The binder covered a surface of a Pseudomonas DNA methylase where short stretches of helix and loop brought together arginines, lysines, aromatic rings and exposed backbone. Every structure and binding outcome described here was calculated, with none measured at the bench.

Target sequence: MTARVTPADLGLDLVHGGEPARFQWLVASFLMGKRIRATVAMKTFDCLRAAGVLADARTLHGTEHRQLVRVLGQGGYARYDESTARRLHALALRLEQVHAGSVSQLIDDPASLMPKLMAFEGIGAKTATIFIEGLGVGERP

Starting binder, a 75-residue minibinder: SELKLMVQDVLMDYDEVLSEEEGEMLDVVMDYYLEEGNKEKISEFAELAKDPNAKEEMKAKVKEEYEKVKKLKGQ

Co-folded model of the target and the binder:
């Protein structure tokens, strides 16, 4: 069995990095929750981060669809490039509209976290589990 | 195109519930129906994924359609 990618593997500190790191982990979890090699998902995440589109939900939502598709392709995420671009926009928009643009607000109540995550288009149990397990690694002593 | 996007949506939705082996079966099925231009078949997969309680039905459909496609290609 292959060990699951953690926030630390992507250079994310979910405790001291605050909201930016938490938002970036949500996006990374989305990319890793599909049948894509972990190395491709990590490279694609790095490409998105380097392009500046992961600064916050407003920035991601405001990024042109064609730009997202192009950056996903640069990372090798072509299998899902159009659908992922659309769903990343939807993720950012929902975060803004329902959670004040804040993953920190989203994760405030652990008891309701799984259903809240799965309310995002394209986040199912597999993706939500990746995200939640990363919170445990980065957050729980 | 529209059909390619539909296929991508199906693959992403099913990846949440499928094993690695089941996902490989779905890849074969979607490639076949996409090449055939079979919007009806692709839509059947998409509609089933809308039901949050359909996990086992989704797995069963993938396996059933895989066997059909395998036979069609084996001729």
């Amino acid at each position: 069995m292959t060990a699951r990618v953690t926030p630390a593997d992507l250079g994310l500190d979910l405790v001291h990095g605050g909201e930016p790191a938490r938002f970036q982990w949500l996006v990374a979890s989305f990319l890793m929750g599909k049948r894509i090699r972990a190395t491709v998902a990590m490279k694609t995440f790095d490409c998105l981060r380097a392009a500046g589109v992961l600064a916050d939900a407003r920035t991601l939502h405001g990024t042109e669809h064609r730009q997202l598709v192009r950056v996903l392709g640069q990372g090798g995420y072509a299998r899902y490039d159009e659908s992922t671009a659309r769903r990343l926009h939807a993720l950012a928009l929902r975060l803004e509209q329902v959670h004040a643009g804040s993953v920190s607000q989203l994760i405030d109540d652990p008891a309701s976290l799984m259903p809240k995550l799965m309310a995002f288009e394209g986040i199912g149990a597999k993706t939500a589990t990746i995200f939640i397990e990363g919170l445990g690694v980065g957050e729980r002593p | 195109s529209e059909l390619k996007l539909m296929v991508q949506d199906v693959l992403m939705d099913y990846d949440e519930v499928l094993s690695e082996e089941e996902g490989e079966m779905l890849d074969v099925v979607m490639d076949y129906y996409l090449e055939e231009g079979n919007k009806e078949k692709i839509s059947e997969f998409a509609e089933l994924a809308k039901d949050p309680n359909a996990k086992e039905e989704m797995k069963a459909k993938v396996k059933e359609e895989y066997e059909k496609v395998k036979k069609l290609k084996g001729q």

The binder's first helix lay along target residues R79 to R87, with its M12 against target F30, K34 and Y80 and its E16 reaching target G124 to T127. From the second helix, binder D27 paired with target R35 and R79. Each variant was made from the best design so far, the parent, and compared with it.

## Variant 1

Following L to I at position 5 and E to L at position 16, the target was predicted to be bound less well. No reliable complex emerged. Leucine could not reproduce binder E16's salt bridge to target K34 or its hydrogen bonds to G124, K126 and T127, a plausible but unisolated cause.

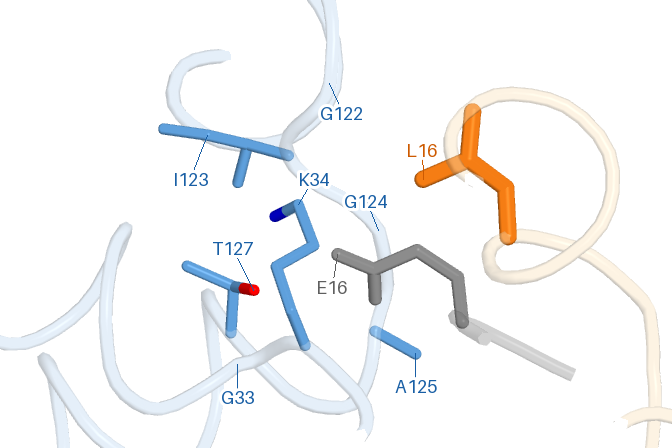
E to L at position 16 near target K34, G124 and T127, with the old side chain gray, the new orange and target residues blue. The close-ups each come from a single predicted structure, whose polar contacts are dashed; a bond that most other predictions lack is treated as absent in the text.

## Variant 2

With D to E at position 9, L to F at 11, E to A at 16 and D to N at 27, predicted binding fell sharply. The placement became uncertain. Losing two binder carboxylates that had paired with target K34, R35 and R79 may have contributed.

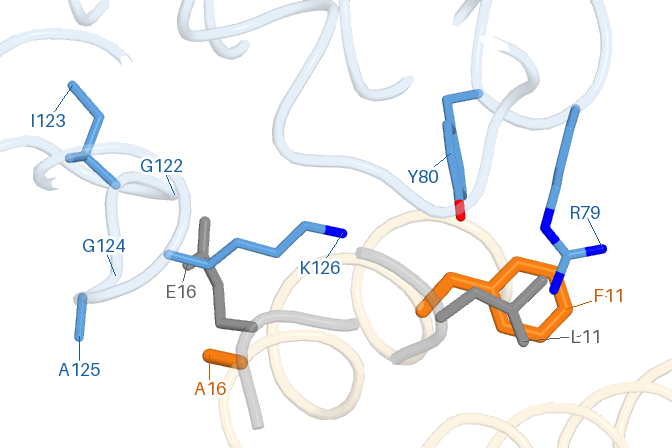
E to A at position 16 and L to F at 11, with target R79, Y80 and G124.

## Variant 3

There was reason to expect that E to S at position 16 and G to Q at 23 made binding much weaker. No dependable pose remained. Serine was probably too short for glutamate's hydrogen bonds, while glutamine added bulk where the binder's backbone had bonded to target R35.

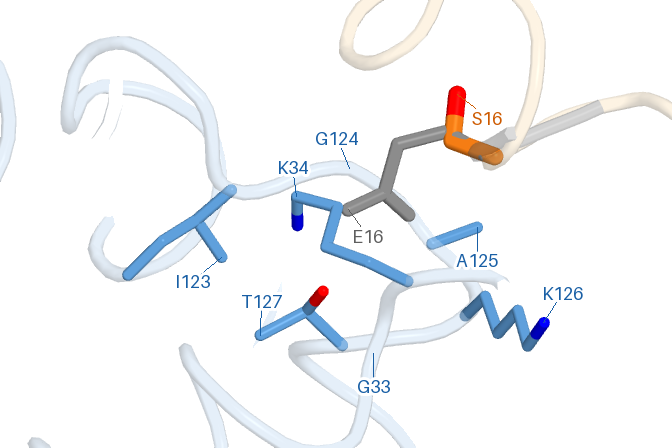
E to S at position 16, laid onto the parent's pose, near target K34, K126 and T127.

## Variant 4

For M to Y at position 12, D to S at 13, D to R at 15 and E to Q at 16, the computed verdict was much worsened binding. The binder had no convincing placement. Three acids facing target R87, R35 and K34 disappeared together, probably spoiling the charge match.

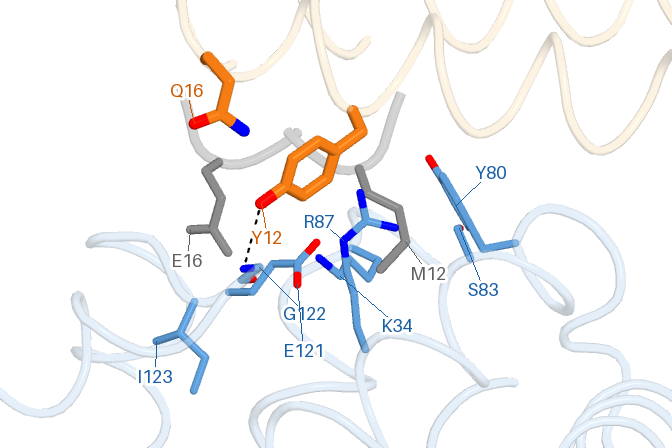
M to Y at position 12 and E to Q at 16, with target K34, Y80 and R87.

## Variant 5

The variant with D to Y at position 9 looked like a better binder in the prediction and became the parent. Aspartate had hydrogen-bonded to target S83 and formed salt bridges with R86 and R87; tyrosine instead packed against S83 and R87. Binder L5 also gained packing on target R86, Q8 a hydrogen bond to S83, and D15 a salt bridge to R35. A ring against arginine's flat face may have been worth more than exposed charge pairs.

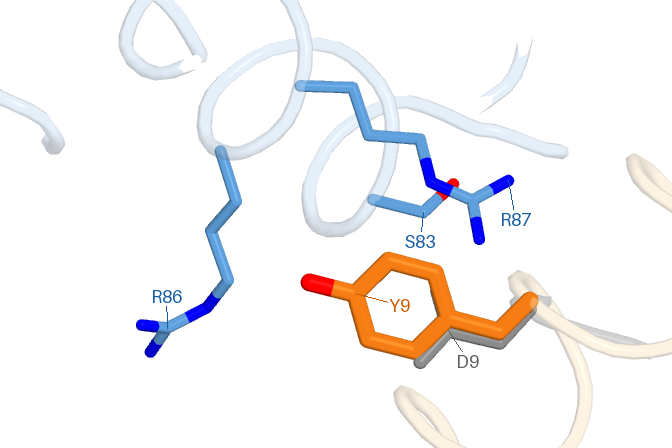
D to Y at position 9 beside target S83, R86 and R87.

## Variant 6

Following Y to D at position 9 and A to F at 54, modelled binding was poorer. Aspartate recovered its salt bridges, but binder L5 lost target R86 and binder Q8 lost a bond to S83. Position 54 made no lasting contact, so the reversal supported the case for tyrosine.

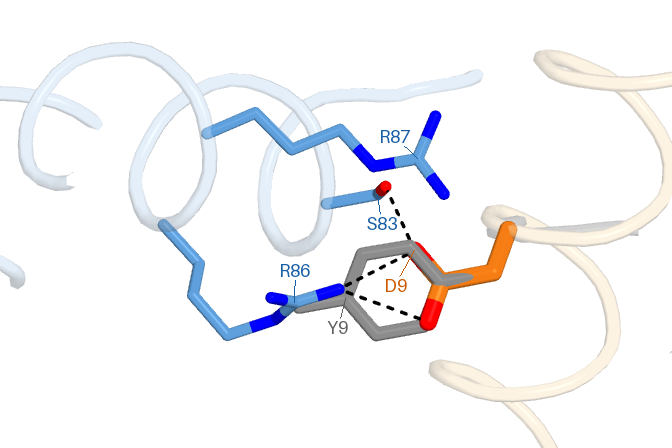
Y to D at position 9 beside target S83, R86 and R87.

## Variant 7

With Q to K at position 8 and L to M at 11, expected binding dropped steeply. No trustworthy pose was found. Binder Q8 had hydrogen-bonded to target D81, S83 and the backbone of R79, E82 and S83. Lysine can donate such bonds but cannot accept them, which may have mattered.

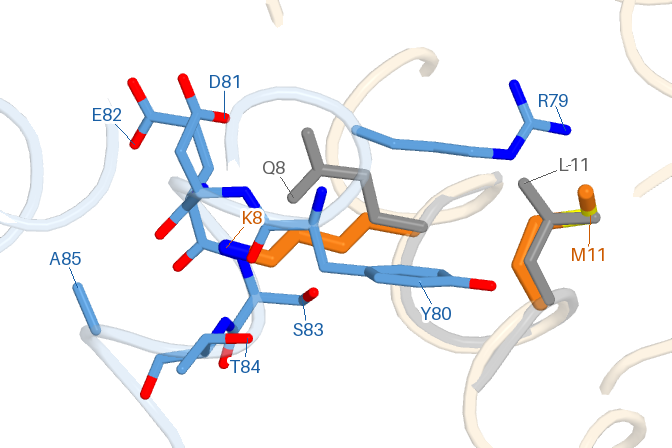
Q to K at position 8 and L to M at 11, laid onto the parent's pose, with target R79 to A85.

## Variant 8

Q to E at position 8, L to M at 11, Y to M at 14 and V to E at 28 were expected to weaken binding. Binder E8 kept bonds to target E82 and S83 but lost those to R79 and D81, whose like charge probably repelled it. Binder M11 packed on target R79 and Y80, and binder K4 gained a salt bridge to D81. Positions 14 and 28 stayed off the interface.

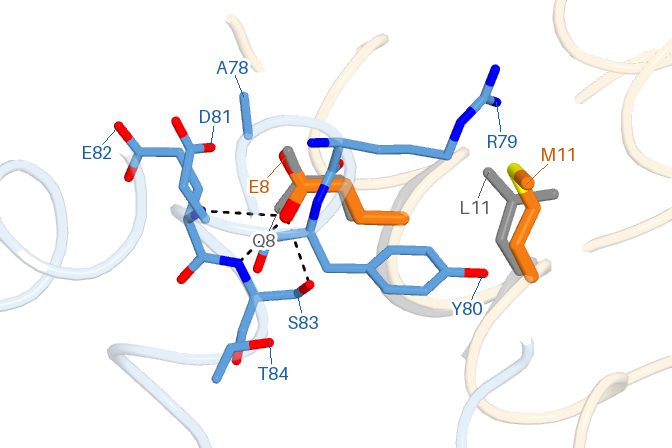
Q to E at position 8 and L to M at 11, with target A78 to T84.

## Variant 9

For Y to W at position 9 and M to F at 12, the predicted verdict was far worse binding. The pose became unreliable. Flexible binder M12 had fitted among target F30, K34, Y80, S83 and R87, where a rigid ring may not fit, though tryptophan could also have been responsible.

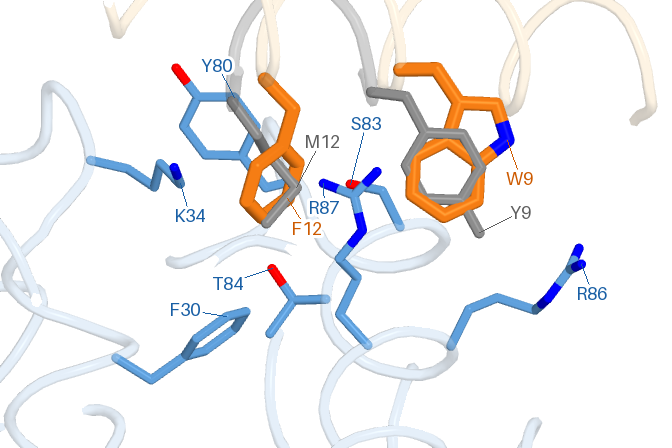
Y to W at position 9 and M to F at 12, with target F30, Y80 and R87.

## Variant 10

The variant with L to R at position 11 and S to D at 19 looked stronger in the model and was carried forward. Binder position 11 traded packing on target Y80 for packing on the like-charged R79, binder D15 lost its salt bridge to R35, and D19 made no stable contact. These contacts did not explain the gain.

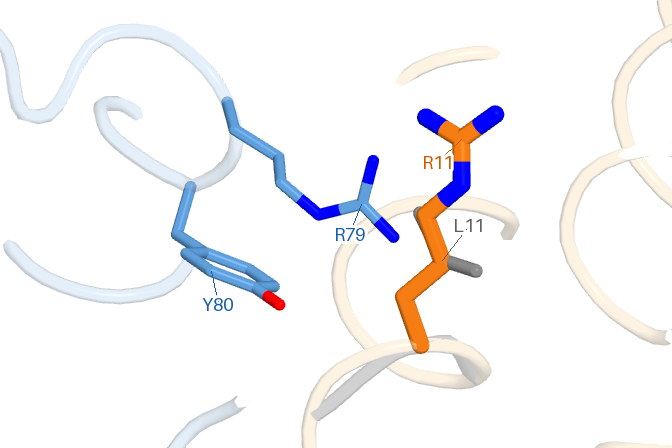
L to R at position 11 beside target R79 and Y80.

## Variant 11

Following Y to Q at position 9 and G to E at 23, the target was predicted to be bound far less well. No clear placement survived. The binder lost its ring against target R87 and gained a side chain where its backbone met R35; either could have been costly.

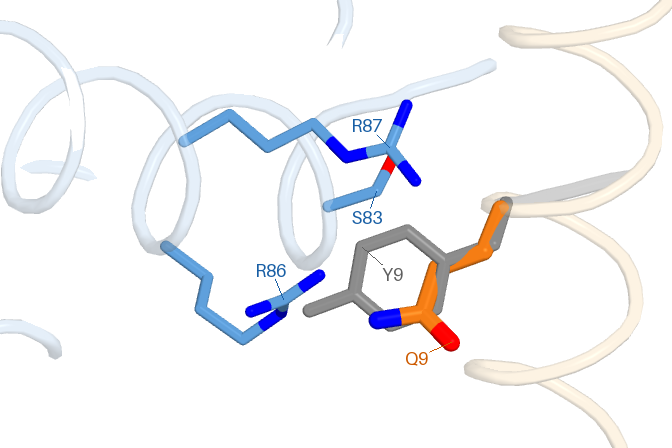
Y to Q at position 9 near target S83, R86 and R87.

## Variant 12

With Y to E at position 9 and E to D at 20, computed binding declined greatly. Binder E9 formed salt bridges with target R86 and R87 but lay near acidic E121. The shorter binder D20 lost the salt bridge to target R35, and binder L5, D15 and G23 each lost a contact. Charge pairs again seemed a poor replacement for the ring.

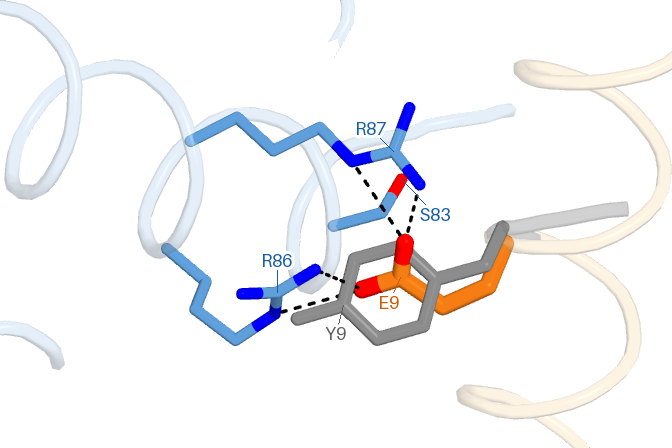
Y to E at position 9 near target S83, R86 and R87.

## Variant 13

There was reason to expect that Q to H at position 8 and G to W at 23 left binding much weaker. The complex could not be modelled with confidence. Histidine may have missed glutamine's bonds around target D81, and tryptophan may have crowded target R35.

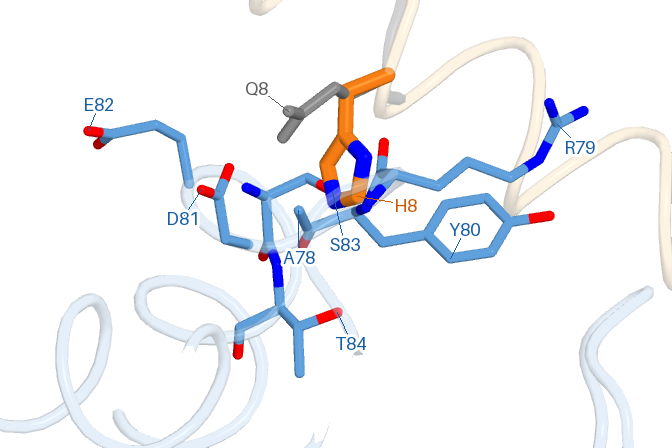
Q to H at position 8, laid onto the parent's pose, with target A78 to T84.

## Variant 14

For R to L at position 11 and K to L at 73, the predicted verdict was roughly steady binding, and the parent was kept. Binder L11 only grazed target R79 and Y80, while binder M12 gained packing on T84 and D15 regained its salt bridge to R35. Position 73 was outside the interface. Arginine thus seemed dispensable, hinting that D19 had contributed to variant 10.

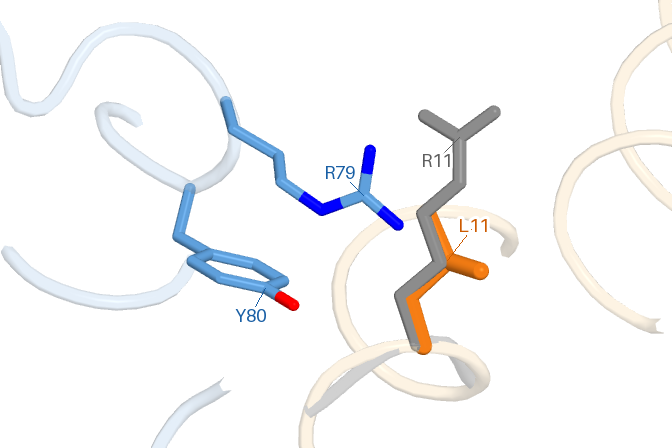
R to L at position 11 beside target R79 and Y80.

## Variant 15

The variant with M to E at position 12, E to K at 24, K to L at 73 and G to N at 74 looked like a better binder by prediction and became the parent. Binder E12 kept most of methionine's packing and added a hydrogen bond to target S83 and a salt bridge to R87. Binder D15 gained salt bridges to target R35 and R79, although Q8 lost some contacts. The other swapped positions had little or no contact, making glutamate the likeliest, though unisolated, contributor.

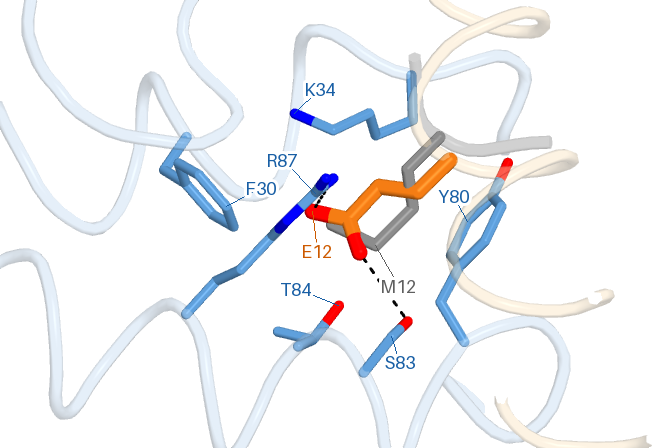
M to E at position 12 among target F30, K34, Y80, S83, T84 and R87.

## Variant 16

Following V to I at position 28 and E to K at 35, predicted binding was weaker. Neither binder position contacted the target steadily. Binder Q8 regained contacts, but D15 lost its salt bridge to target R79 and packing on Y80, and binder E16 lost packing on K126. Any effect was presumably indirect.

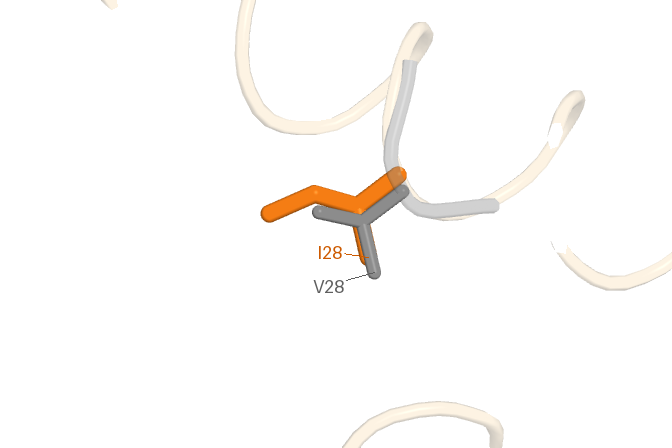
V to I at position 28, with no target residue close enough to draw.

## Variant 17

With Q to N at position 8, Y to E at 9, R to E at 11 and D to W at 15, modelled binding fell a long way. No credible pose remained. The swaps shortened the binder's amide at target D81, removed its ring on R87 and eliminated its acid between R35 and R79, so no single cause stood out.

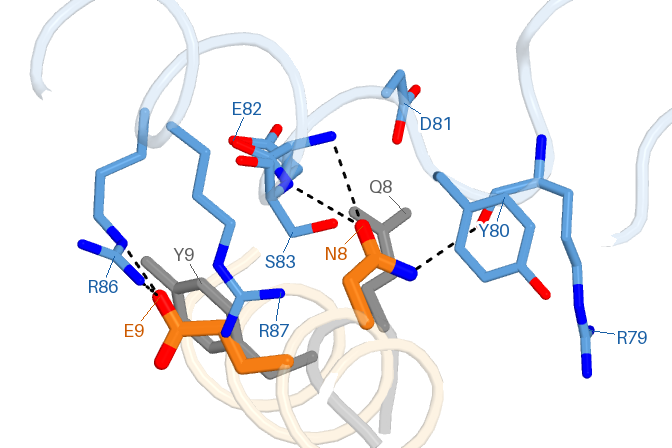
Q to N at position 8 and Y to E at 9, with target D81, S83 and R87.

## Variant 18

Q to I at position 8, E to Q at 16, D to F at 19 and E to K at 20 were expected to weaken binding greatly. The placement was again doubtful. Isoleucine could not hydrogen-bond to target D81, glutamine removed the charge near G124 to T127, and lysine replaced R35's acidic partner with a like charge.

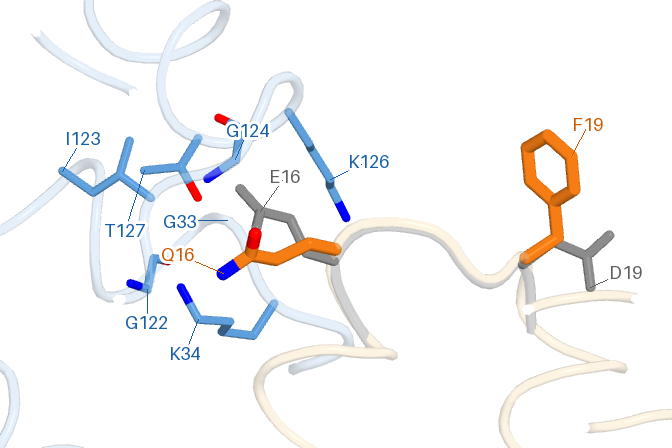
E to Q at position 16 and D to F at 19, laid onto the parent's pose, with target K34, G124 and T127.

## Variant 19

For A to K at position 46 and L to K at 72, the computed verdict was improved binding, and both swaps were kept. Neither lysine had a steady target contact. Binder E12 gained a hydrogen bond to target T84 and binder E16 one to the K126 backbone, but how the swaps caused this was unclear.

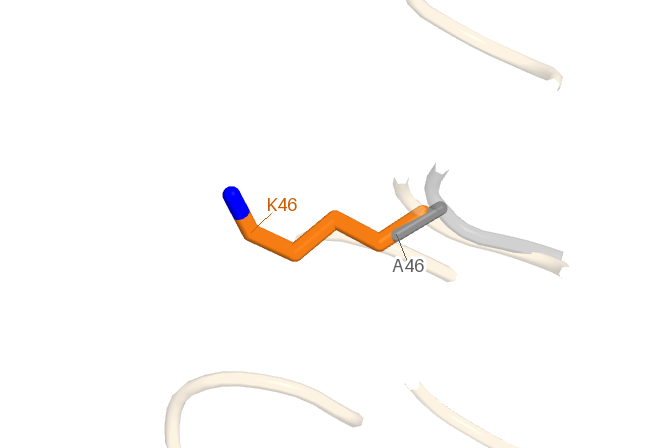
A to K at position 46, with no target residue close enough to draw.

## The final design and the target's preferences

Variant 19 was the best overall, with a confidently modelled interface and far better predicted binding than the start. It combined the swaps of variants 5, 10, 15 and 19.

Final binder: SELKLMVQYVREDYDEVLDEEEGKMLDVVMDYYLEEGNKEKISEFKELAKDPNAKEEMKAKVKEEYEKVKKKLNQ

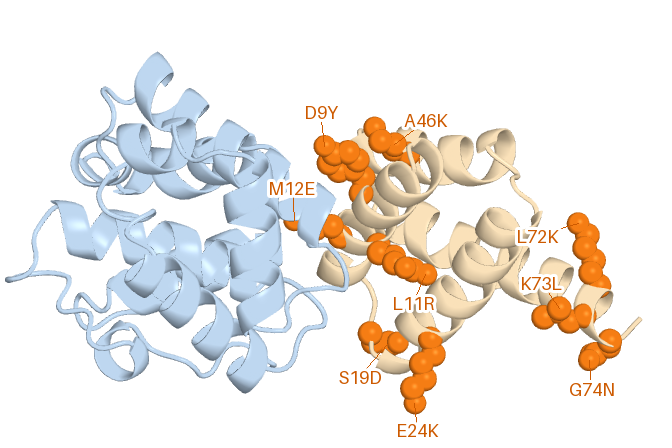
The final complex, with the target pale blue, the binder pale orange and side chains differing from the start as orange spheres.

The predictions favored a largely acidic binder face with a few specific neutral residues. Binder Q8 supplied an amide for target D81 and the E82 and S83 backbone. Binder Y9, the only swap tested alone, packed on target S83 and R87, alongside L5 on E82, S83 and R86. Binder E12 combined slender packing against target F30 and Y80 with salt bridges to K34 and R87, while binder E16 hydrogen-bonded to the G124 to T127 segment. Binder D13 paired with target R87, and binder D15, E20 and D27 surrounded target R35. Position 11 accepted arginine or leucine.

The predictions argued against replacing Q8 or E16, putting acids at position 9 or rings at 12, adding a side chain at G23, and stripping the acids facing target R35 and R79. These cautions remained inferences, because those swaps always came with others.